# Nanobody design review: a DksA/TraR zinc finger protein

The target is a zinc finger DksA/TraR C4-type domain-containing protein from Comamonadaceae.

Target sequence: MTHPAPQDSQRWQAIKAKLLQRQEELEREISAARAEIEQDAQNSPEEPGDAAQRLEAKEVRQAELARDQAEHASIGRALARIDAGEYGQCAQCGQSISEQRLLARPESTLCINCKQEAEEHAH

Starting nanobody, numbered sequentially rather than by an antibody scheme: EVQLVESGGGTVQPGGSLRLSCEVSGTTLSIEYMGWDRQAPGKQRELVATIWSDGTKVYADSVKGRFAISRDKDKNTVYLEMNNLKPEDTAVYYCDVLTYDSASDRLSDSWGQGTQVTVSS

Co-folded model of the target and the binder:
Amino acid sequence: MTHPAPQDSQRWQAIKAKLLQRQEELEREISAARAEIEQDAQNSPEEPGDAAQRLEAKEVRQAELARDQAEHASIGRALARIDAGEYGQCAQCGQSISEQRLLARPESTLCINCKQEAEEHAH
Amino acid sequence: EVQLVESGGGTVQPGGSLRLSCEVSGTTLSIEYMGWDRQAPGKQRELVATIWSDGTKVYADSVKGRFAISRDKDKNTVYLEMNNLKPEDTAVYYCDVLTYDSASDRLSDSWGQGTQVTVSS
Repeated sequence: MTHPAPQDSQRWQAIKAKLLQRQEELEREISAARAEIEQDAQNSPEEPGDAAQRLEAKEVRQAELARDQAEHASIGRALARIDAGEYGQCAQCGQSISEQRLLARPESTLCINCKQEAEEHAH
Repeated sequence: EVQLVESGGGTVQPGGSLRLSCEVSGTTLSIEYMGWDRQAPGKQRELVATIWSDGTKVYADSVKGRFAISRDKDKNTVYLEMNNLKPEDTAVYYCDVLTYDSASDRLSDSWGQGTQVTVSS
């Protein structure tokens, strides 16, 4: 007599759930950041002393939005690979991605070597 | 070897509450998450809640707002407070833990034997 065994690879289910929750958080943050940028575009300052402060604040908001958008895109790719049964394999070289890297960066689709090569060849 | 001891299951009426506990022992490795899965008769095992070492808590949609996960790091114990229980919450609940061994760069899953939760009128 045997009992049904618990699923052996629960970590991928847990990682998928964490990614989906982060995706929802990012979607809310991206929507809020876009709304702030639109509001600021409608309220141009007339005072010269405030212009430098507002430019610096705008640059910070735009940088934060860009980081959120990049993370959101990485999560989308990782979720697609989970759905395709390909998660844990490097999308470029096919080798296993280290388990520490997947723990620290669950949105990763490249091993550390291929990620470094991609960054060196960007632009 | 990793040992997981679940407790706190039982039978309650709809709308009732239970608190599950799971104590993890037999390891000195880093615990990266602790959590709970469940399996109802004739259904596949499903994730219920996890608490990760970075403090992130993740819940299945079916339990959000009703269940709360927490961890006592000093005792390597995870808790699941289950409120407003429904008949569809009837299942065997399994404690789950992920450990990381930096010497081998290896993650390992471990789970307990489970504790029965029955919600019936």

All structures, and every verdict on whether a mutation helps or harms binding, are computed rather than measured.

## 1. L107V+D109P

In the binder's CDR3, L107 rests against target E99 and hydrogen-bonds to it through the backbone, while D109 grazes target D8, Q10 and R11. The pair is predicted to be severely damaging, and no reliable complex emerges. Both replacements restrict the backbone and may distort the loop.

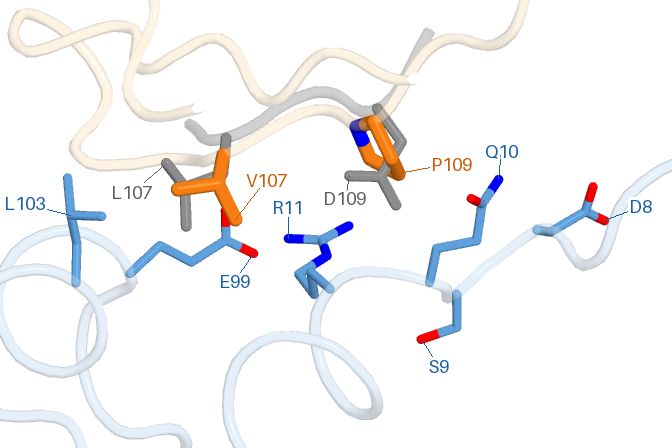
L107V+D109P overlaid on the earlier pose, with old side chains gray, new ones orange, and target D8, S9, Q10, R11, E99 and L103 blue. Here and below, any dashes link polar atoms that lie close in one sampled model; the text follows the consensus of the predictions, so the two can differ.

## 2. W52D+D109Q

W52 in CDR2 covers A14, I15 and K18 on a target helix, whereas binder D109 is peripheral. This variant comes out far behind in the prediction, with no dependable placement. A small, charged aspartate probably cannot replace the broad indole surface, though D109Q may contribute.

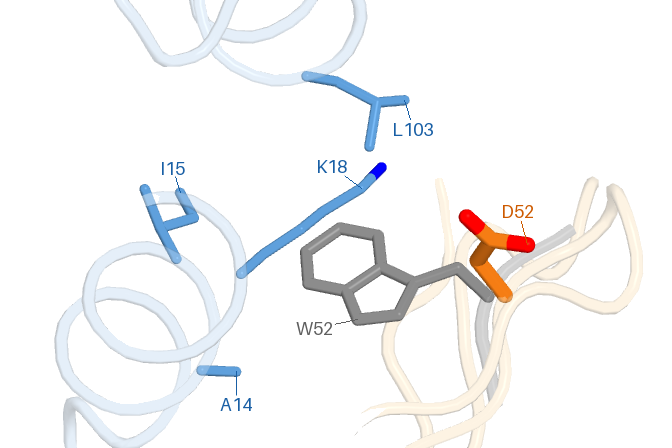
W52D on the earlier pose, beside target A14, I15, K18 and L103.

## 3. Y100F+D105G+R106S

In CDR3, Y100 leans on target Q100, D105 hydrogen-bonds to that residue's backbone, and R106 brushes target E99. The variant underperforms badly in silico, and its binding mode is uncertain. Glycine removes the carboxylate and adds flexibility, a plausible but unisolated cause.

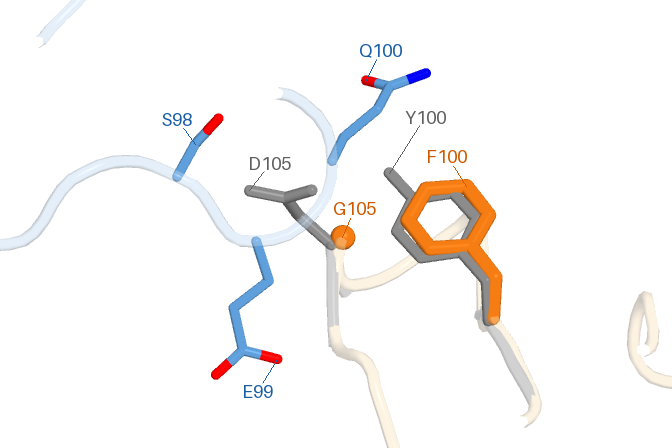
Y100F+D105G on the earlier pose, facing target S98, E99 and Q100.

## 4. D96S

D96, at the base of CDR3, makes no lasting contact with the target. The mutation is predicted to be advantageous and is carried forward. Serine makes no lasting contact either, so direct contacts do not explain the gain.

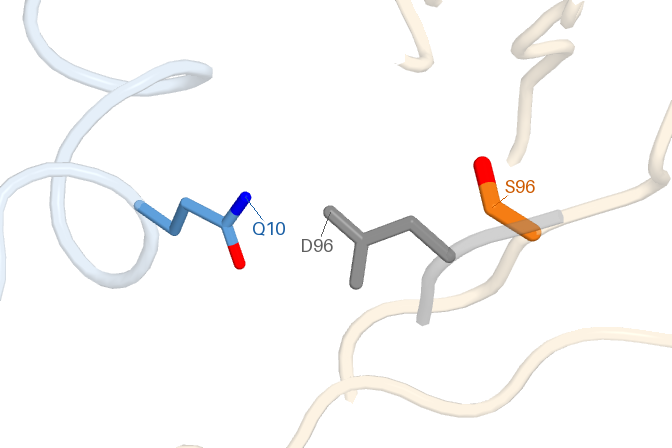
D96S, shown with target Q10.

## 5. T56Q+D105H

T56 in CDR2 lies against target K18, and binder D105 now hydrogen-bonds to the backbone of target E99 and Q100. The modelled interaction gets much weaker than in the best design so far, leaving no trustworthy pose. Histidine may fit the aspartate's site poorly, but T56Q could also be responsible.

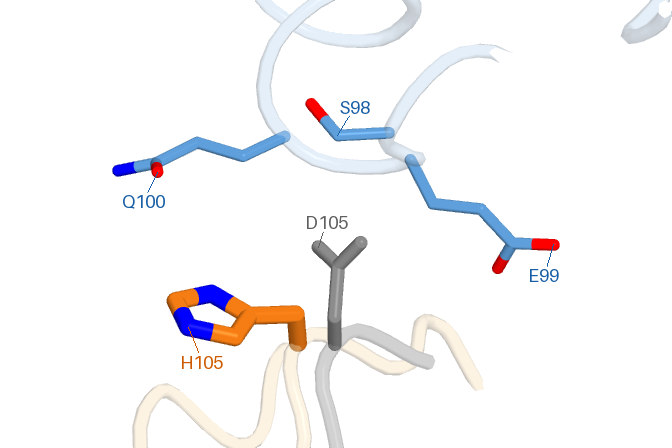
D105H on the earlier pose, near target S98, E99 and Q100.

## 6. D105E+L107D

Binder D105 holds the backbone of target E99 and Q100, while binder L107 contacts target E99 and L103. The combination is expected to reduce affinity sharply, and the new contacts cannot be assigned. Glutamate may overreach, and aspartate at 107 would put a negative charge beside target E99.

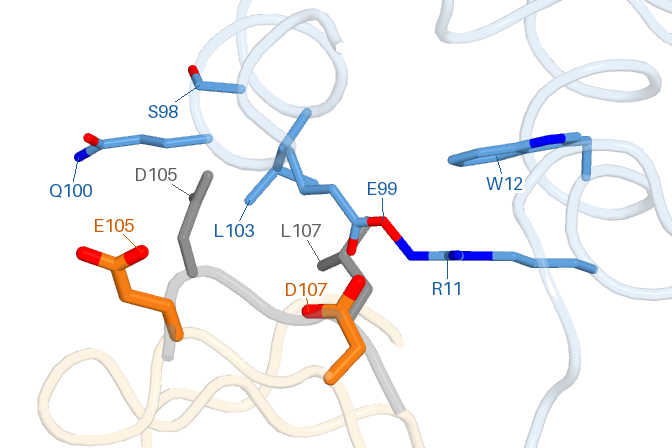
D105E+L107D on the earlier pose, with target R11, W12, S98, E99, Q100 and L103.

## 7. Y100I

The ring of binder Y100 sits against target Q100. The variant comes out behind in the prediction. Isoleucine keeps that contact and reaches target L103, and binder D105 gains a hydrogen bond to target S98. These additions do not explain the loss; perhaps a flat ring suits the glutamine better.

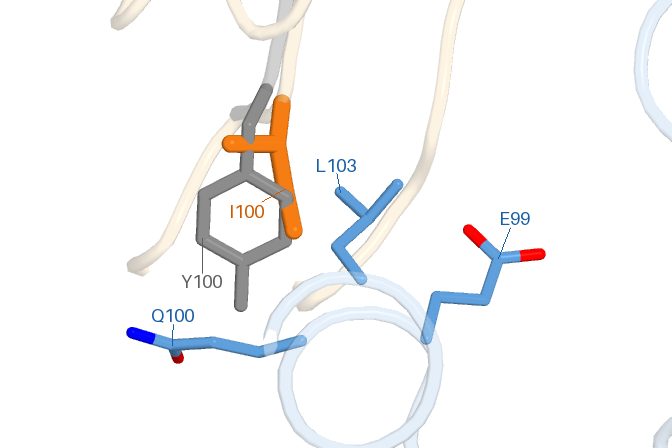
Y100I beside target E99, Q100 and L103.

## 8. D105Y

This mutation alters only the binder aspartate that bonds to the backbone of target E99 and Q100. It is predicted to be highly damaging, with no convincing complex. Those target residues begin a helix, where exposed backbone NH groups typically welcome a small, negative acceptor. Tyrosine is probably a poor substitute.

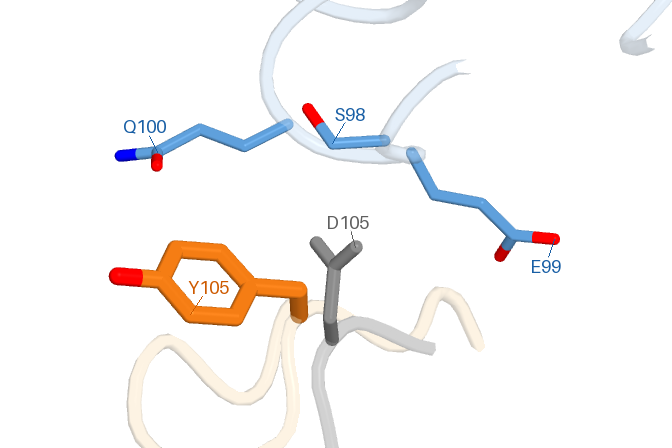
D105Y on the earlier pose, with target S98, E99 and Q100.

## 9. V58Y

V58 in CDR2 nestles against target A17 and K18. With tyrosine, the modelled interaction gets far weaker. The ring contacts target Q21 instead, and the nanobody moves, with its D105 gaining a hydrogen bond to target S98. The site seems too tight for a large ring.

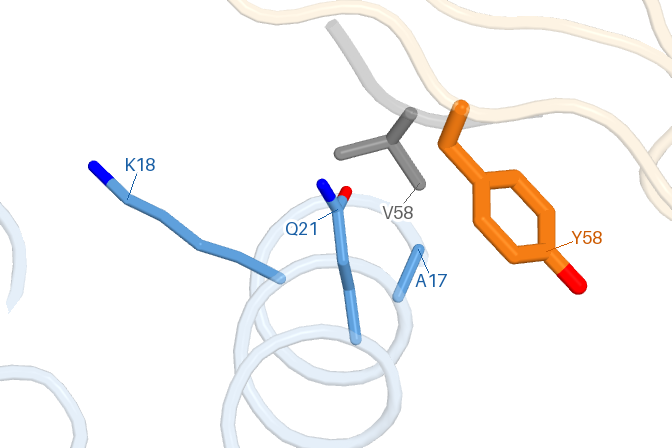
V58Y alongside target A17, K18 and Q21.

## 10. Y33F+L107I+D109S

Y33 in CDR1 touches target A14, binder L107 meets target E99 and L103, and binder D109 has no persistent partner. The variant underperforms heavily in silico and cannot be placed reliably. Branching near the backbone at 107, as with the earlier valine, may be unfavorable, though neither mutation is tested alone.

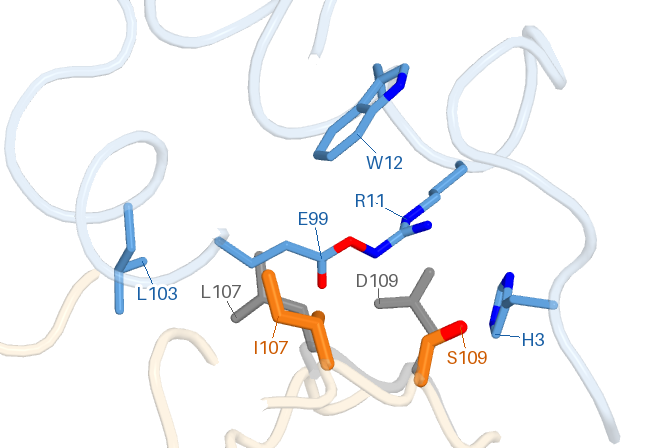
L107I+D109S on the earlier pose, with target H3, R11, W12, E99 and L103.

## 11. D105P

Proline replaces the CDR3 aspartate that grips the backbone of target E99 and Q100. It is expected to reduce affinity greatly, and no credible pose results. Its side chain cannot accept hydrogen bonds and may also bend the loop.

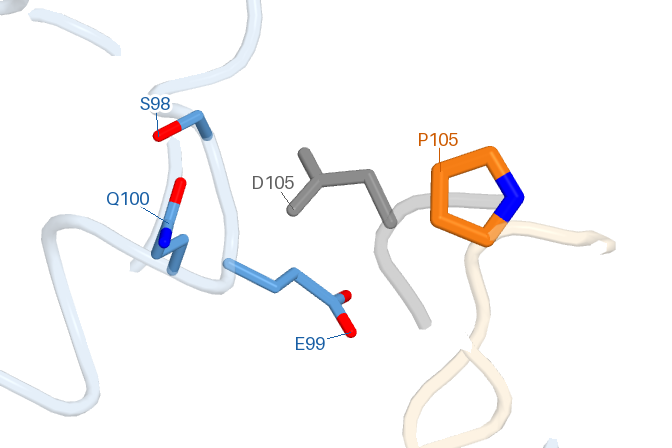
D105P on the earlier pose, next to target S98, E99 and Q100.

## 12. V58L+D109Y

Binder V58 contacts target A17 and K18, while binder D109 lacks a stable contact. The pair comes out far behind in the prediction. L58 extends its reach to target Q21, Y109 meets target P6, L107 meets target W12, and D105 bonds to target S98. However, binder T56 leaves target K18, and the backbone of binder K57 loses its hydrogen bond to target Q21. The longer leucine may push this part of CDR2 off the helix.

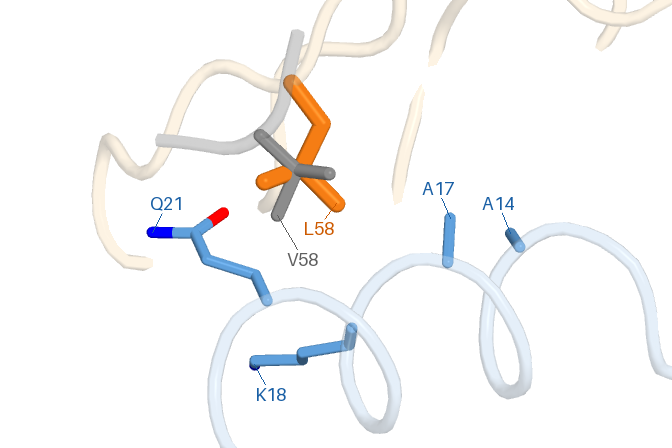
V58L with target A14, A17, K18 and Q21.

## 13. D105N+R106Y

Binder D105 bonds to the target backbone, and its neighbor R106 only skims target E99. The change is predicted to be strongly damaging, with the binding geometry unresolved. Asparagine keeps aspartate's shape, hinting that charge matters, although the tyrosine confounds that reading.

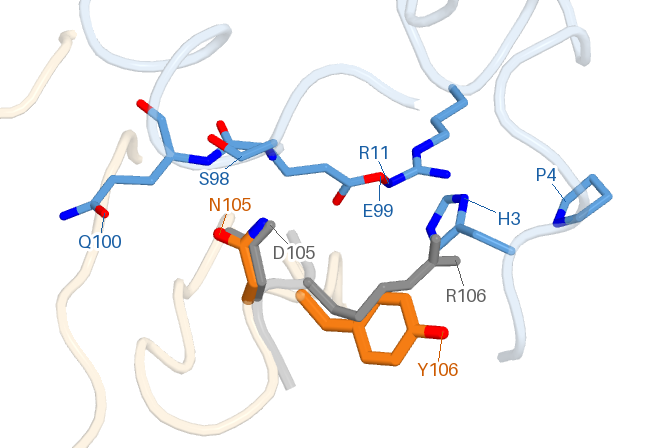
D105N+R106Y on the earlier pose, with target H3, P4, R11, S98, E99 and Q100.

## 14. E32R+T56I+L107H

E32 in CDR1 touches target L103, binder T56 touches target K18, and binder L107 spans target E99 and L103. The modelled interaction becomes much weaker, and no clear pose remains. Reversing a charge and replacing a hydrophobic side chain around target L103 may spoil that patch, but the effects cannot be separated.

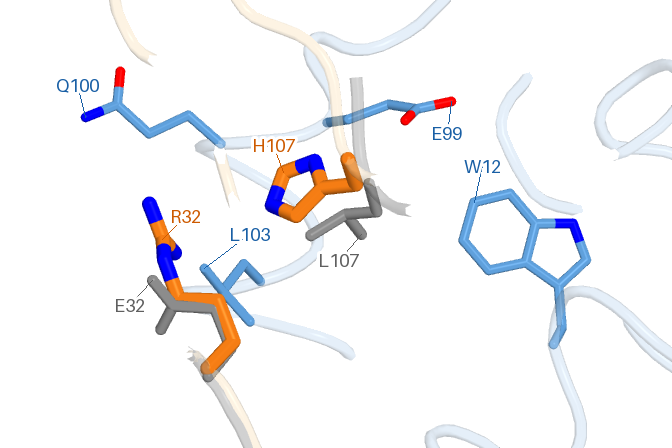
E32R+L107H on the earlier pose, with target W12, E99, Q100 and L103.

## 15. D109G

Binder D109, which has no consistent target partner, now changes alone. The variant underperforms in silico. The glycine backbone bonds to target Q7, framework L47 reaches target A14, and binder D105 bonds to target S98. These gains leave the result unexplained, though extra loop flexibility is a possible cost.

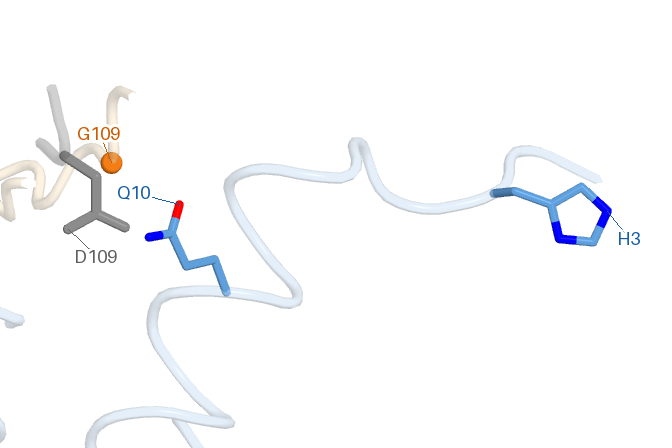
D109G, shown with target H3 and Q10.

## 16. T56V+R106H

Binder T56 rests on target K18, and binder R106 lightly contacts target E99. The variant outperforms the best design so far in silico, so both mutations join D96S. Valine, similar in size to threonine, preserves the contact with target K18, while H106 grazes target R11 and E99. The contacts change too little to explain the gain.

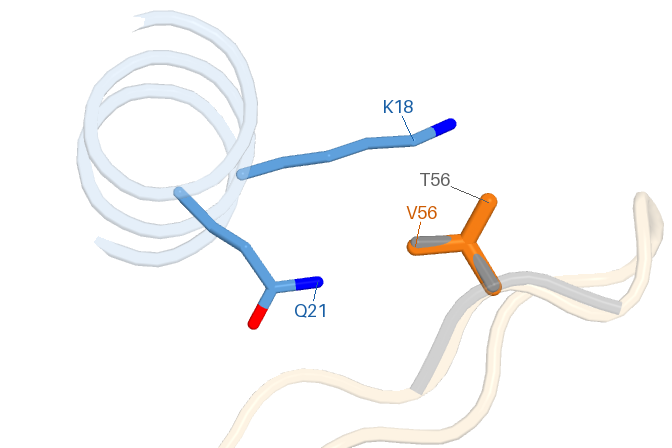
T56V beside target K18 and Q21.

## 17. D105S

Binder D105 now lies against target S98 and E99 while keeping its bonds to the target backbone. Serine is expected to reduce affinity substantially. It finds no steady partner, the nanobody repositions, and its L107 loses the backbone bond to target E99. New contacts, from binder D37 to target Q10 and from binder W52 and L98 to target L103, do not compensate. The carboxylate appears to hold CDR3 in register.

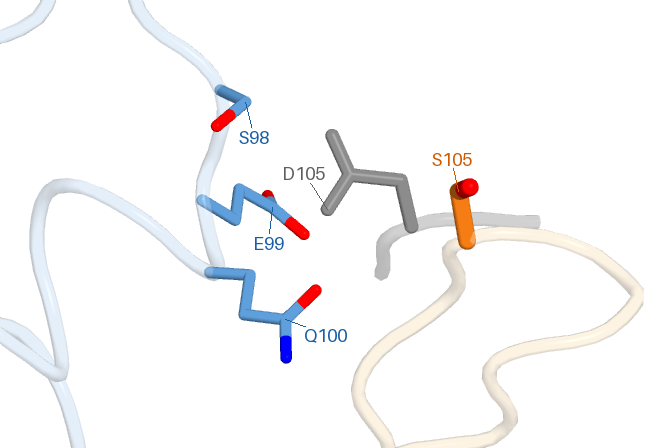
D105S with target S98, E99 and Q100.

## 18. Y33V+V56T+D109Y

Binder Y33 contacts target A14, V56 contacts target K18, and D109 just reaches target R11. The variant comes out ahead in the prediction and is kept. V33 only skims target A14, and the restored T56 still meets target K18. Y109 lies against target Q13 and hydrogen-bonds to it, while in the framework D37 also bonds to target Q13 and L47 reaches target A17.

Broader coverage of this helix plausibly explains the gain, though no mutation is isolated. The result also points toward V58L as the main liability in variant 12.

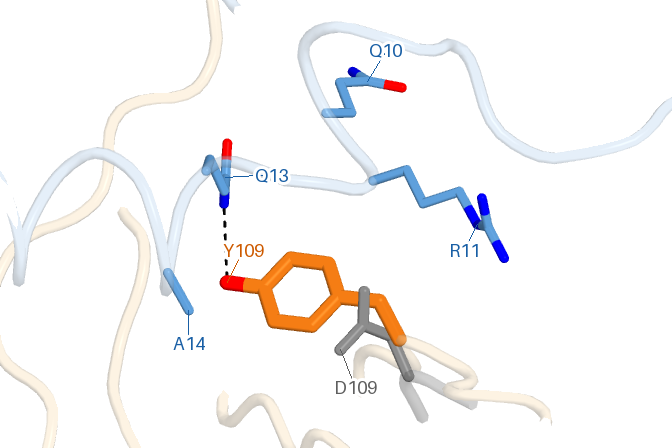
D109Y with target Q10, R11, Q13 and A14.

## The resulting design and what the target wants

Variant 18 is the best overall, carrying Y33V+D96S+R106H+D109Y relative to the start. It far outperforms the starting nanobody in silico, with moderate confidence in its modelled interface.

Final sequence: EVQLVESGGGTVQPGGSLRLSCEVSGTTLSIEVMGWDRQAPGKQRELVATIWSDGTKVYADSVKGRFAISRDKDKNTVYLEMNNLKPEDTAVYYCSVLTYDSASDHLSYSWGQGTQVTVSS

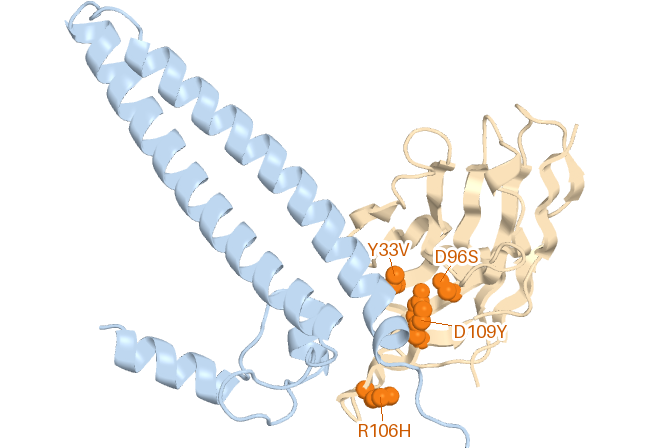
The final complex, with the target pale blue, the binder pale orange, and side chains that differ from the start as orange spheres.

The predictions favor a binder that holds two patches. At target S98 to L103, the clearest preference is for aspartate at binder 105, which bonds to target S98 and the backbone of target E99 and Q100. Every variant replacing it falls far behind, including the single mutations to tyrosine, proline and serine. Nearby, binder position 100 prefers tyrosine to isoleucine, and H106 hydrogen-bonds to target R11 and E99 in the final model. Binder L107 and E32 both contact target L103 and seem worth keeping, although they are changed only in combinations.

Along the target helix from Q13 to E24, the models favor a broad aromatic at binder 52, a compact valine at 58, and threonine or valine at 56. Binder Y109 and D37 engage target Q13, and the backbone of binder K57 and Y59 bonds to target Q21. Salt bridges link binder D54 to target K18 and binder K64 to target E24, though neither is probed by mutation. Binder D61 sits near target E24, a possible repulsion that is also untested.

The predictions argue against losing the aspartate at binder 105 or adding bulk at 58, and more tentatively against polar replacements for W52 or L107. Extra contacts alone are a poor guide, since several variants gain them and still come out behind.